# Designing a minibinder for a type II haloacid dehalogenase

The surface this binder covers is a set of largely hydrophobic strands, with neighbouring helices and loops, on a type II haloacid dehalogenase from Raoultella terrigena. All structures and binding effects here are computed; none has been measured.

Target: MKTLDIIHKHEPVKIILFDLLTALLDSWTLWNSVAGSEEKGRIWRGAYLKATYGCGAYRPYETLVEEAAVSVGLEAKLAHELEARWTELQAWPEVTRVLKALEPHYKLGVVTNCSQRLGRIAADLVGVPFDVVVTSELNRHG

Starting binder, 78 residues: GKISFVFVSKRLEELLKKFGSIDNLPKFFDNPDELDEDERKKYGIPAFVAEDEEEKAKIAAAAAKAFDNGDKEIKVKV

Backbone model:
Amino acid sequence: MKTLDIIHKHEPVKIILFDLLTALLDSWTLWNSVAGSEEKGRIWRGAYLKATYGCGAYRPYETLVEEAAVSVGLEAKLAHELEARWTELQAWPEVTRVLKALEPHYKLGVVTNCSQRLGRIAADLVGVPFDVVVTSELNRHG
Amino acid sequence: GKISFVFVSKRLEELLKKFGSIDNLPKFFDNPDELDEDERKKYGIPAFVAEDEEEKAKIAAAAAKAFDNGDKEIKVKV
């Protein structure tokens, strides 16, 4: 396999790719708020993550999130509330200062498995420009 | 030559703790073996956009293509 060399083989890193919704943004706080508690948010997130391993074919992020809520006894409307409140996402406190220190030396990009629309909104909320926003469509077989 | 990539799935605070200060991060990104997948799993970070090396390779290739074409956004099947 001729792939990205994550373990350096004498070539300098030129591009850093961040997981948008975990490394840069505190997305779980929003899930907890929408769910009404940390426990419900954790259960909901767990069901969502489990569902991503068994997709078999691409399914929209919004659909997987809604189905995950229902699968654990939460209301389907919570997925719509999460999307409606998407602009409440906040970057972790350290993010801006770290990215500004890296920007002179590297190209910076983000990766997300949400829709391109939600991904663009989330990337903009970080508050620094990215050289690329990559939306990955999950097609895993569990 | 190849373009080298680093994937960061941990909160940046965890990287700051590991490498001491923000000023050290560019120095350490030039030696990316400190950002391996096993260390990511140590902190129990949930599954996300890239589970294995094949998915990382597809994402990196898409990012490289976007840079070559001047595109700010790209979608990739993984």

Each variant is built on, and compared with, the best design so far, called the current lead. Target residues are labelled as such; all others are the binder's.

## Variant 1

A61 and D68, in helix 4, make no lasting target contact. I74, in strand 2, forms backbone hydrogen bonds with target V133 and T135 and rests against target V134. Assume A61→M, D68→E and I74→V are introduced. Is binding predicted to drop?

Prediction: No, it rises. Valine, well suited to strands, keeps isoleucine's contacts, and the other two positions stay off the target. D30 gains a salt bridge with target K14, but no single substitution can be credited. This becomes the current lead.

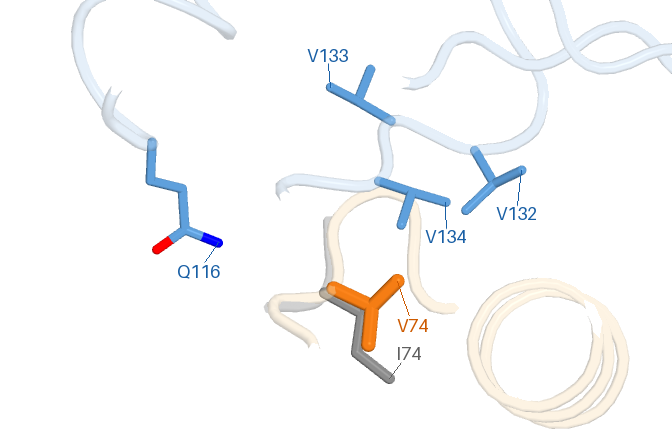
I74→V beside target V132, V133 and V134, with the old side chain gray, the new one orange and target residues blue. Only one of the repeated predictions is pictured each time, with dashes for its possible hydrogen bonds; the text goes by what most predictions agree on, which may be fewer bonds.

## Variant 2

P26, in helix 2, grazes target Y106, and K77, in strand 2, grazes target E137. With P26→M and K77→N, is predicted binding tightened or loosened?

Prediction: Tightened, by the look of it. M26 lies against target L102, H105 and Y106, with a backbone hydrogen bond to the last, while N77 stays marginal. Methionine's long, flexible side chain plausibly fills this hydrophobic patch, although it is not tested alone. Both substitutions join the lead.

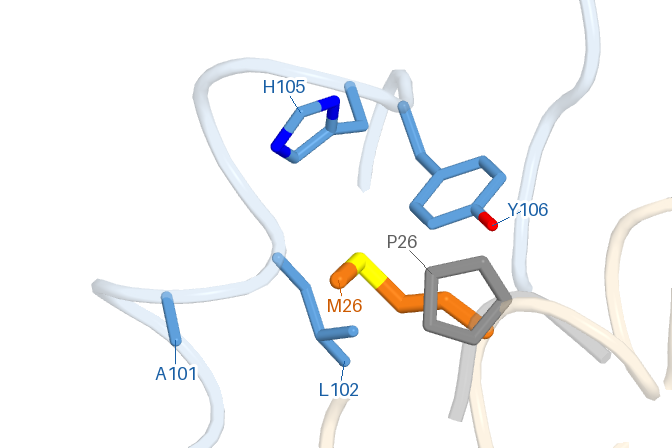
P26→M beside target A101, L102, H105 and Y106.

## Variant 3

S9, in the loop after strand 1, brushes target D19, T22 and A23. How is S9→A expected to alter the interaction?

Prediction: It leaves it essentially unaltered. A9 makes a backbone hydrogen bond to target T22, which needs no serine hydroxyl. The lead stands.

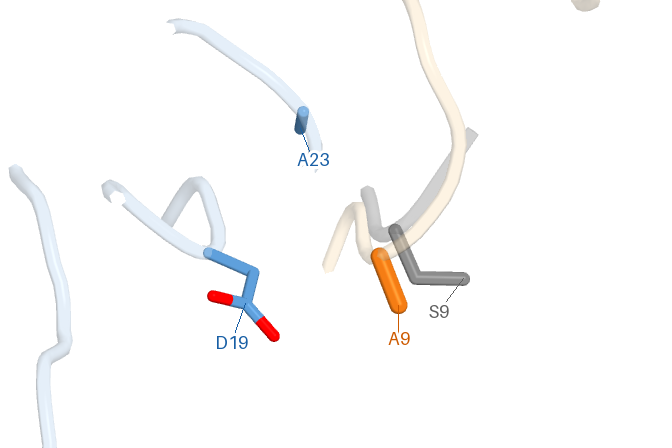
S9→A near target D19 and A23.

## Variant 4

V6, in strand 1, pairs with the backbone of target I15 and L17 and touches target I16. F29, in helix 2, contacts target K14, I16, L102 and Y106. A66, in helix 4, skims target V132. How is modelled binding affected by V6→F, F29→L and A66→I?

Prediction: Negatively. The binder shifts. F6 keeps the pairing but loses target I16, L29 loses target K14 and L102, and I66 holds no contact. Extra bulk at 6 and a shorter reach at 29 may both spoil the fit. The variant is dropped.

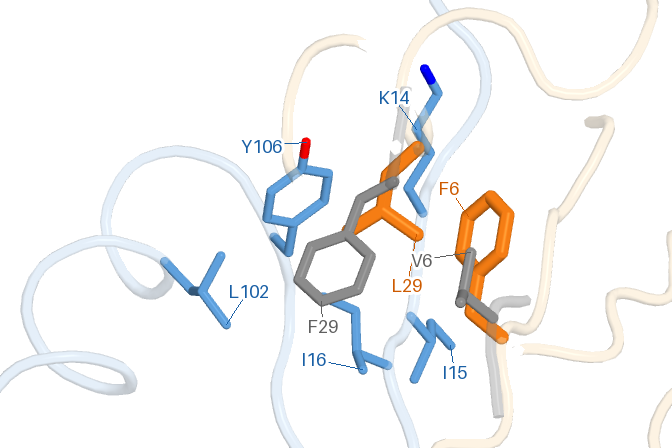
F29→L and V6→F among target K14, I15, I16, L102 and Y106.

## Variant 5

S4, in strand 1, makes backbone hydrogen bonds with target V13 and I15. In a loop, V49 touches target V111 and E51 has no steady partner. Would a variant with S4→P, V49→T and E51→A be expected to bind less well than the current lead?

Prediction: Yes, less well. P4 meets target P12 but loses the bond to target V13, as does K2. Neither T49 nor A51 engages the target. Proline lacks an amide hydrogen, so it probably frays the strand pairing. The lead is unchanged.

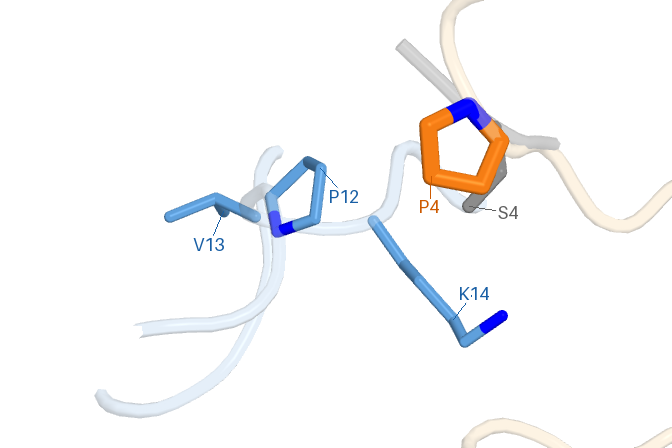
S4→P beside target P12, V13 and K14.

## Variant 6

L16, in helix 1, lightly touches target R97 and V98. D30, in helix 2, hydrogen-bonds to target K14 and Y106. What is the call on L16→Y with D30→E: keep, cut or indifferent?

Prediction: Cut; binding worsens sharply. Y16 only skims target R97, while E30 keeps both bonds and adds contact with target Y106. These small changes do not explain so large a loss.

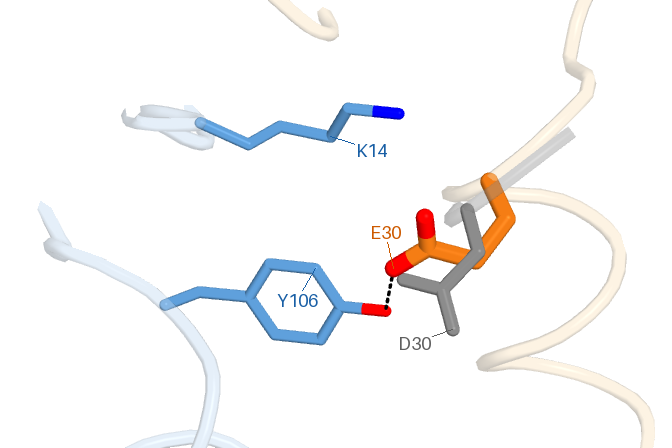
D30→E beside target K14 and Y106.

## Variant 7

A57, in helix 4, has no regular target contact. Assume A57→K is introduced. Is binding predicted to drop?

Prediction: No, it stays level. K57 just reaches target L4, and G1 and K2 pick up contacts near the target's N-terminus, apparently to no net benefit. The lead keeps alanine.

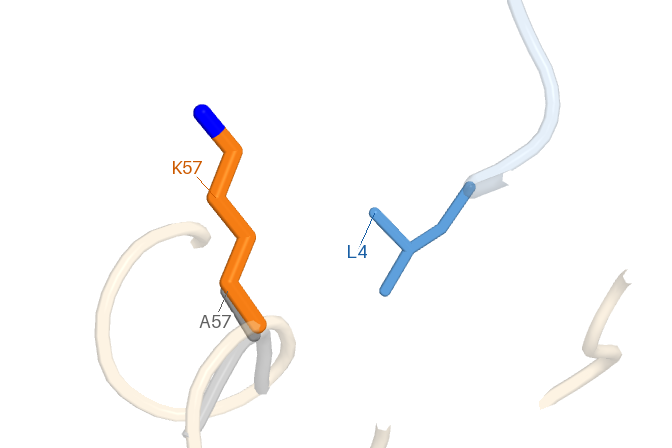
A57→K near target L4.

## Variant 8

V8, in strand 1, pairs with target L17 and D19 and touches target F18. I22, in helix 2, rests on target V98 and A101, while loop residue A47 has no steady contact. With V8→A, I22→F and A47→T, is predicted binding tightened or loosened?

Prediction: Seemingly neither. A8 retains valine's contacts, and F22 trades target V98 for L102, which M26 loses. T47 reaches target L21, T22, W28 and N113. Gains and losses may cancel, and the variant is not adopted.

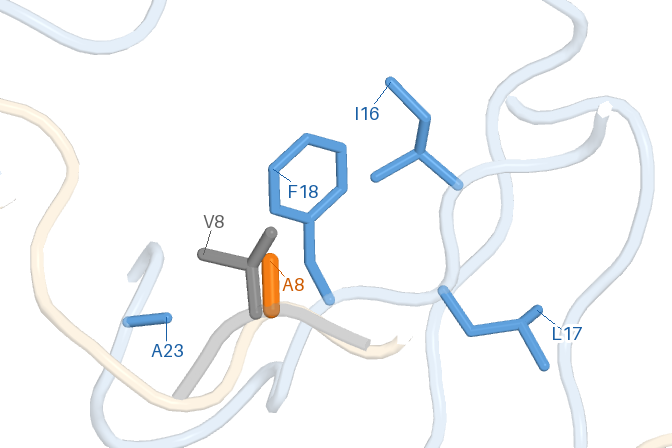
V8→A beside target I16, L17, F18 and A23.

## Variant 9

Loop residue F48 makes glancing contact with target D19. How is F48→Y expected to alter the interaction?

Prediction: It makes no real difference. The tyrosine brushes target D19 and N113, and its added hydroxyl appears to find no firm partner. The lead keeps phenylalanine.

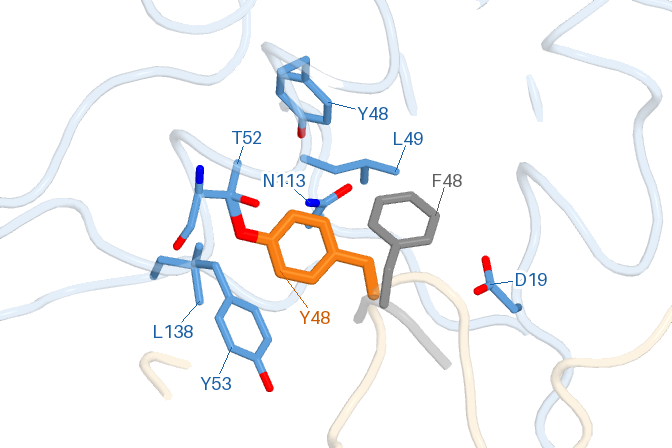
Binder F48→Y with target D19, Y48, L49, T52, Y53, N113 and L138.

## Variant 10

L12, in helix 1, nestles among target F18, L24, E94, V95 and V98. Loop residue E51 has no lasting contact. How is modelled binding affected by L12→K and E51→M?

Prediction: Very negatively. The binder can no longer be placed reliably, so its new contacts are unknown. The likeliest cause is lysine's charge entering a mostly hydrophobic pocket, though the substitutions are not separated. Both are discarded.

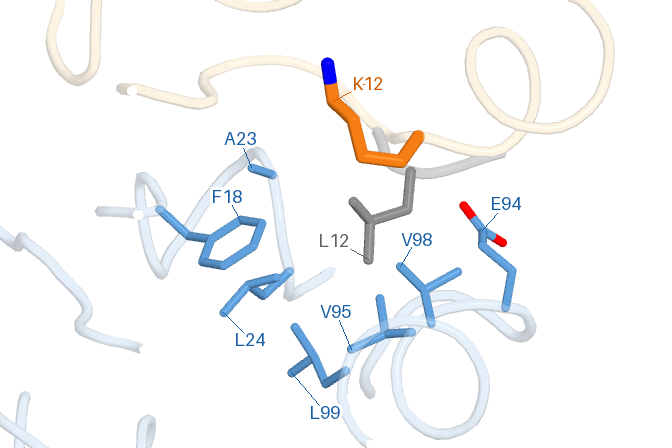
L12→K with target F18, A23, L24, E94, V95, V98 and L99.

## Variant 11

Loop residue V49 leans on target V111. Would V49→T alone be expected to bind less well than the current lead?

Prediction: No, it binds better. T49 makes no steady target contact, while S9 gains a backbone hydrogen bond to target T22. A polar residue may suit this loop better, but the contacts offer no clear explanation. The result suggests that the loss in variant 5 comes from S4→P or E51→A. This is the new lead.

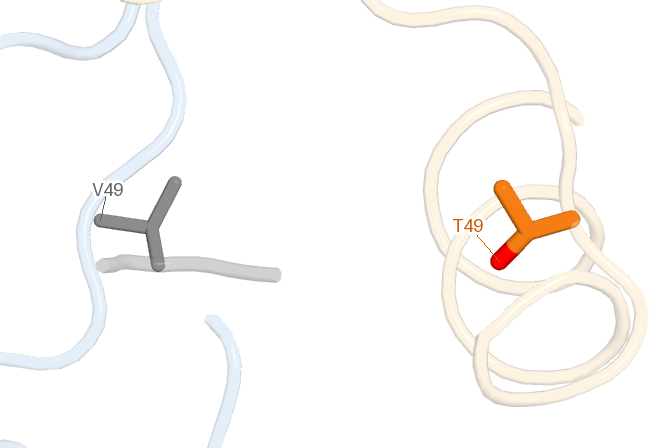
V49→T, with the old binder overlaid on the new pose and no target residue near enough to draw.

## Variant 12

S9 now has a backbone hydrogen bond to target T22. K65, in helix 4, is off the target, and loop residue D71 grazes target D131 and V132. What is the call on S9→A, K65→E and D71→E: keep, cut or indifferent?

Prediction: Cut; binding worsens. All three positions keep their previous contacts or lack of them, and E55 even gains a salt bridge with target R140. The contacts leave the decline unexplained.

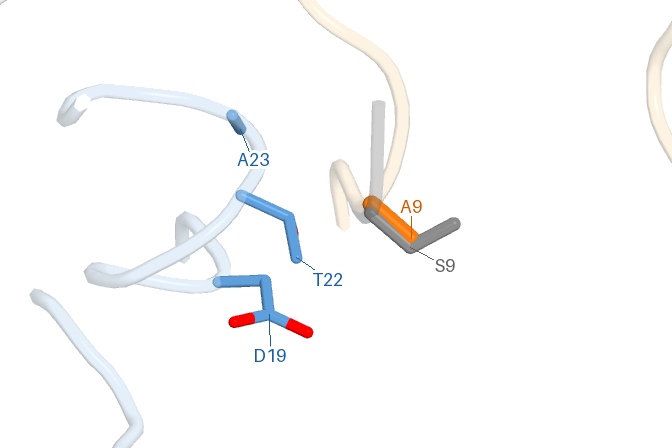
S9→A beside target D19, T22 and A23.

## Variant 13

Assume S9→A alone is introduced, at the loop position bonded to target T22. Is binding predicted to drop?

Prediction: Yes, it drops, although the backbone bond survives. The same substitution is neutral in variant 3, before V49→T, so any advantage of serine seems to depend on the surrounding design. S9 stays.

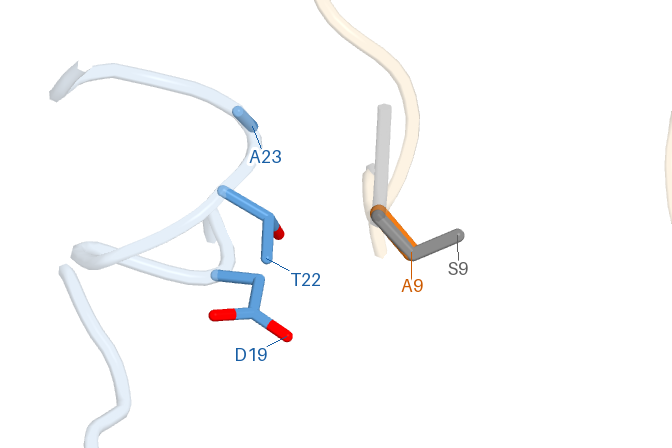
S9→A with target D19, T22 and A23.

## Variant 14

The lead still has S9 bonded to target T22 and D71 skimming target D131 and V132. With S9→A and D71→E, is predicted binding tightened or loosened?

Prediction: Loosened, it appears. A9 only brushes target D19, T22 and A23, E71 remains peripheral, and E55 again pairs with target R140. Since S9→A alone is unfavorable in this lead, it could account for the loss. Neither substitution is kept.

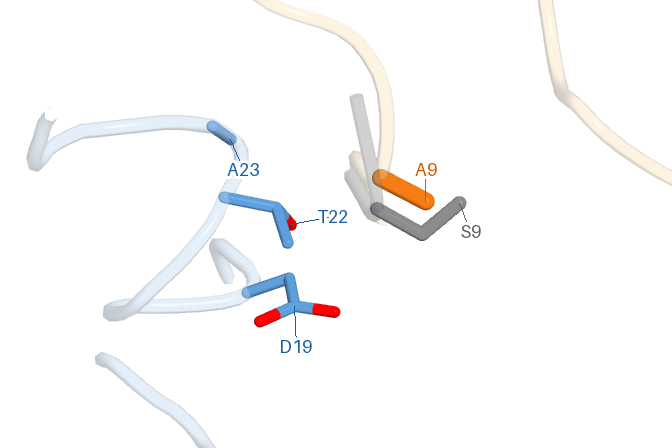
S9→A near target D19, T22 and A23.

## Variant 15

In strand 1, V6 pairs with target I15 and L17, and V8 pairs with target L17 and D19 while touching target F18. Loop residue E34 has no steady contact. How are V6→A, V8→Y and E34→D expected to alter the interaction?

Prediction: It is greatly diminished. The pairing at 6 and 8 persists, but the binder shifts. A6 meets target V13, Y8 reaches target T3 and L4, and D34 stays clear. K2 and S4 lose their bonds to target V13, and F29 loses target L102. Tyrosine may be too bulky where valine and alanine both fit. The lead stands.

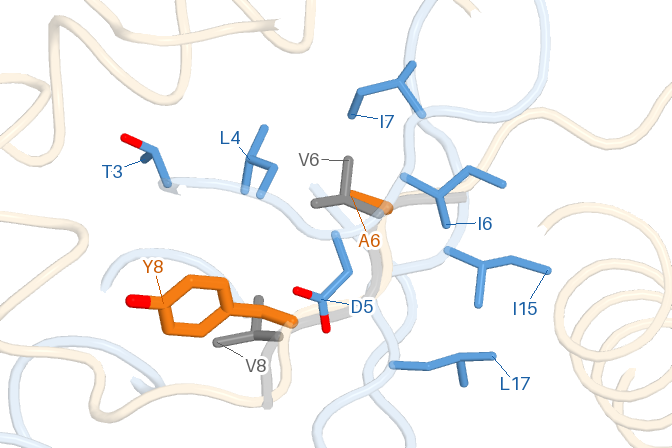
V8→Y and V6→A with target T3, L4, D5, I6, I7, I15 and L17.

## Variant 16

F5, in strand 1, covers target I15 and L17. Loop residue R11 lies against target W92 and forms a salt bridge with target E94. M26 contacts target L102, H105 and Y106. How is modelled binding affected by F5→L, R11→K and M26→A?

Prediction: Negatively, by a wide margin. L5 loses target I15, K11 loses target E94, and A26 keeps only its backbone bond to target Y106. Each smaller side chain gives up contacts, so all three may contribute. None is carried forward.

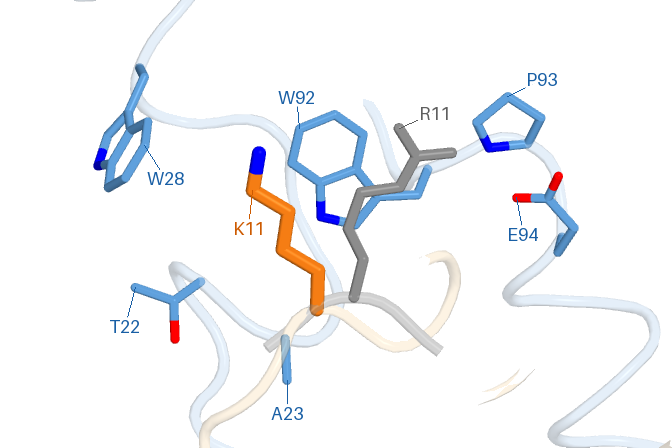
R11→K with target T22, A23, W28, W92, P93 and E94.

## The best design

Variant 11 is the best overall and is predicted to bind far better than the start. It carries P26→M, V49→T, A61→M, D68→E, I74→V and K77→N.

Final binder: GKISFVFVSKRLEELLKKFGSIDNLMKFFDNPDELDEDERKKYGIPAFTAEDEEEKAKIAMAAAKAFENGDKEVKVNV

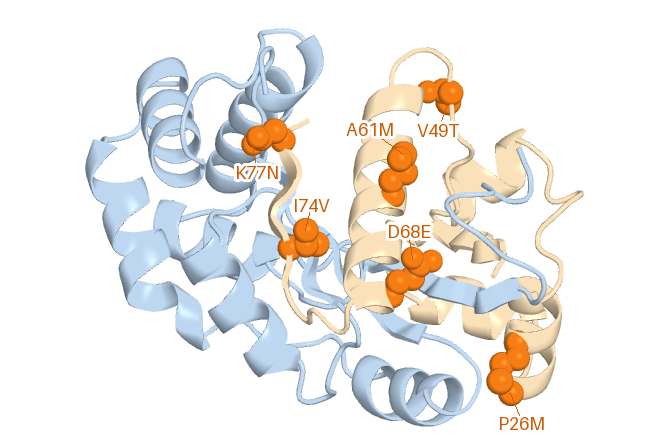
The final complex, target pale blue and binder pale orange, with side chains that differ from the start as orange spheres.

## What this target wants

The predictions favor backbone pairing on two fronts: binder residues 2–8 along target V13–D19, and 72–78 along target V133–E137. Valine serves well at 6, 8 and 74.

They also favor hydrophobic side chains with enough reach: F5 over target I15 and L17, L12 against target F18 and V98, and M26 and F29 on target L102 and Y106. R11, D30 and E73 add salt bridges to target E94, K14 and R120. In the loops, threonine is preferred at 49 and, alongside it, serine at 9.

The predictions argue against proline at 4, aromatic bulk at 6 or 8, charge at 12, smaller residues at 5, 11, 26 or 29, and L16→Y with D30→E. These warnings come from combined substitutions, so individual blame remains an inference.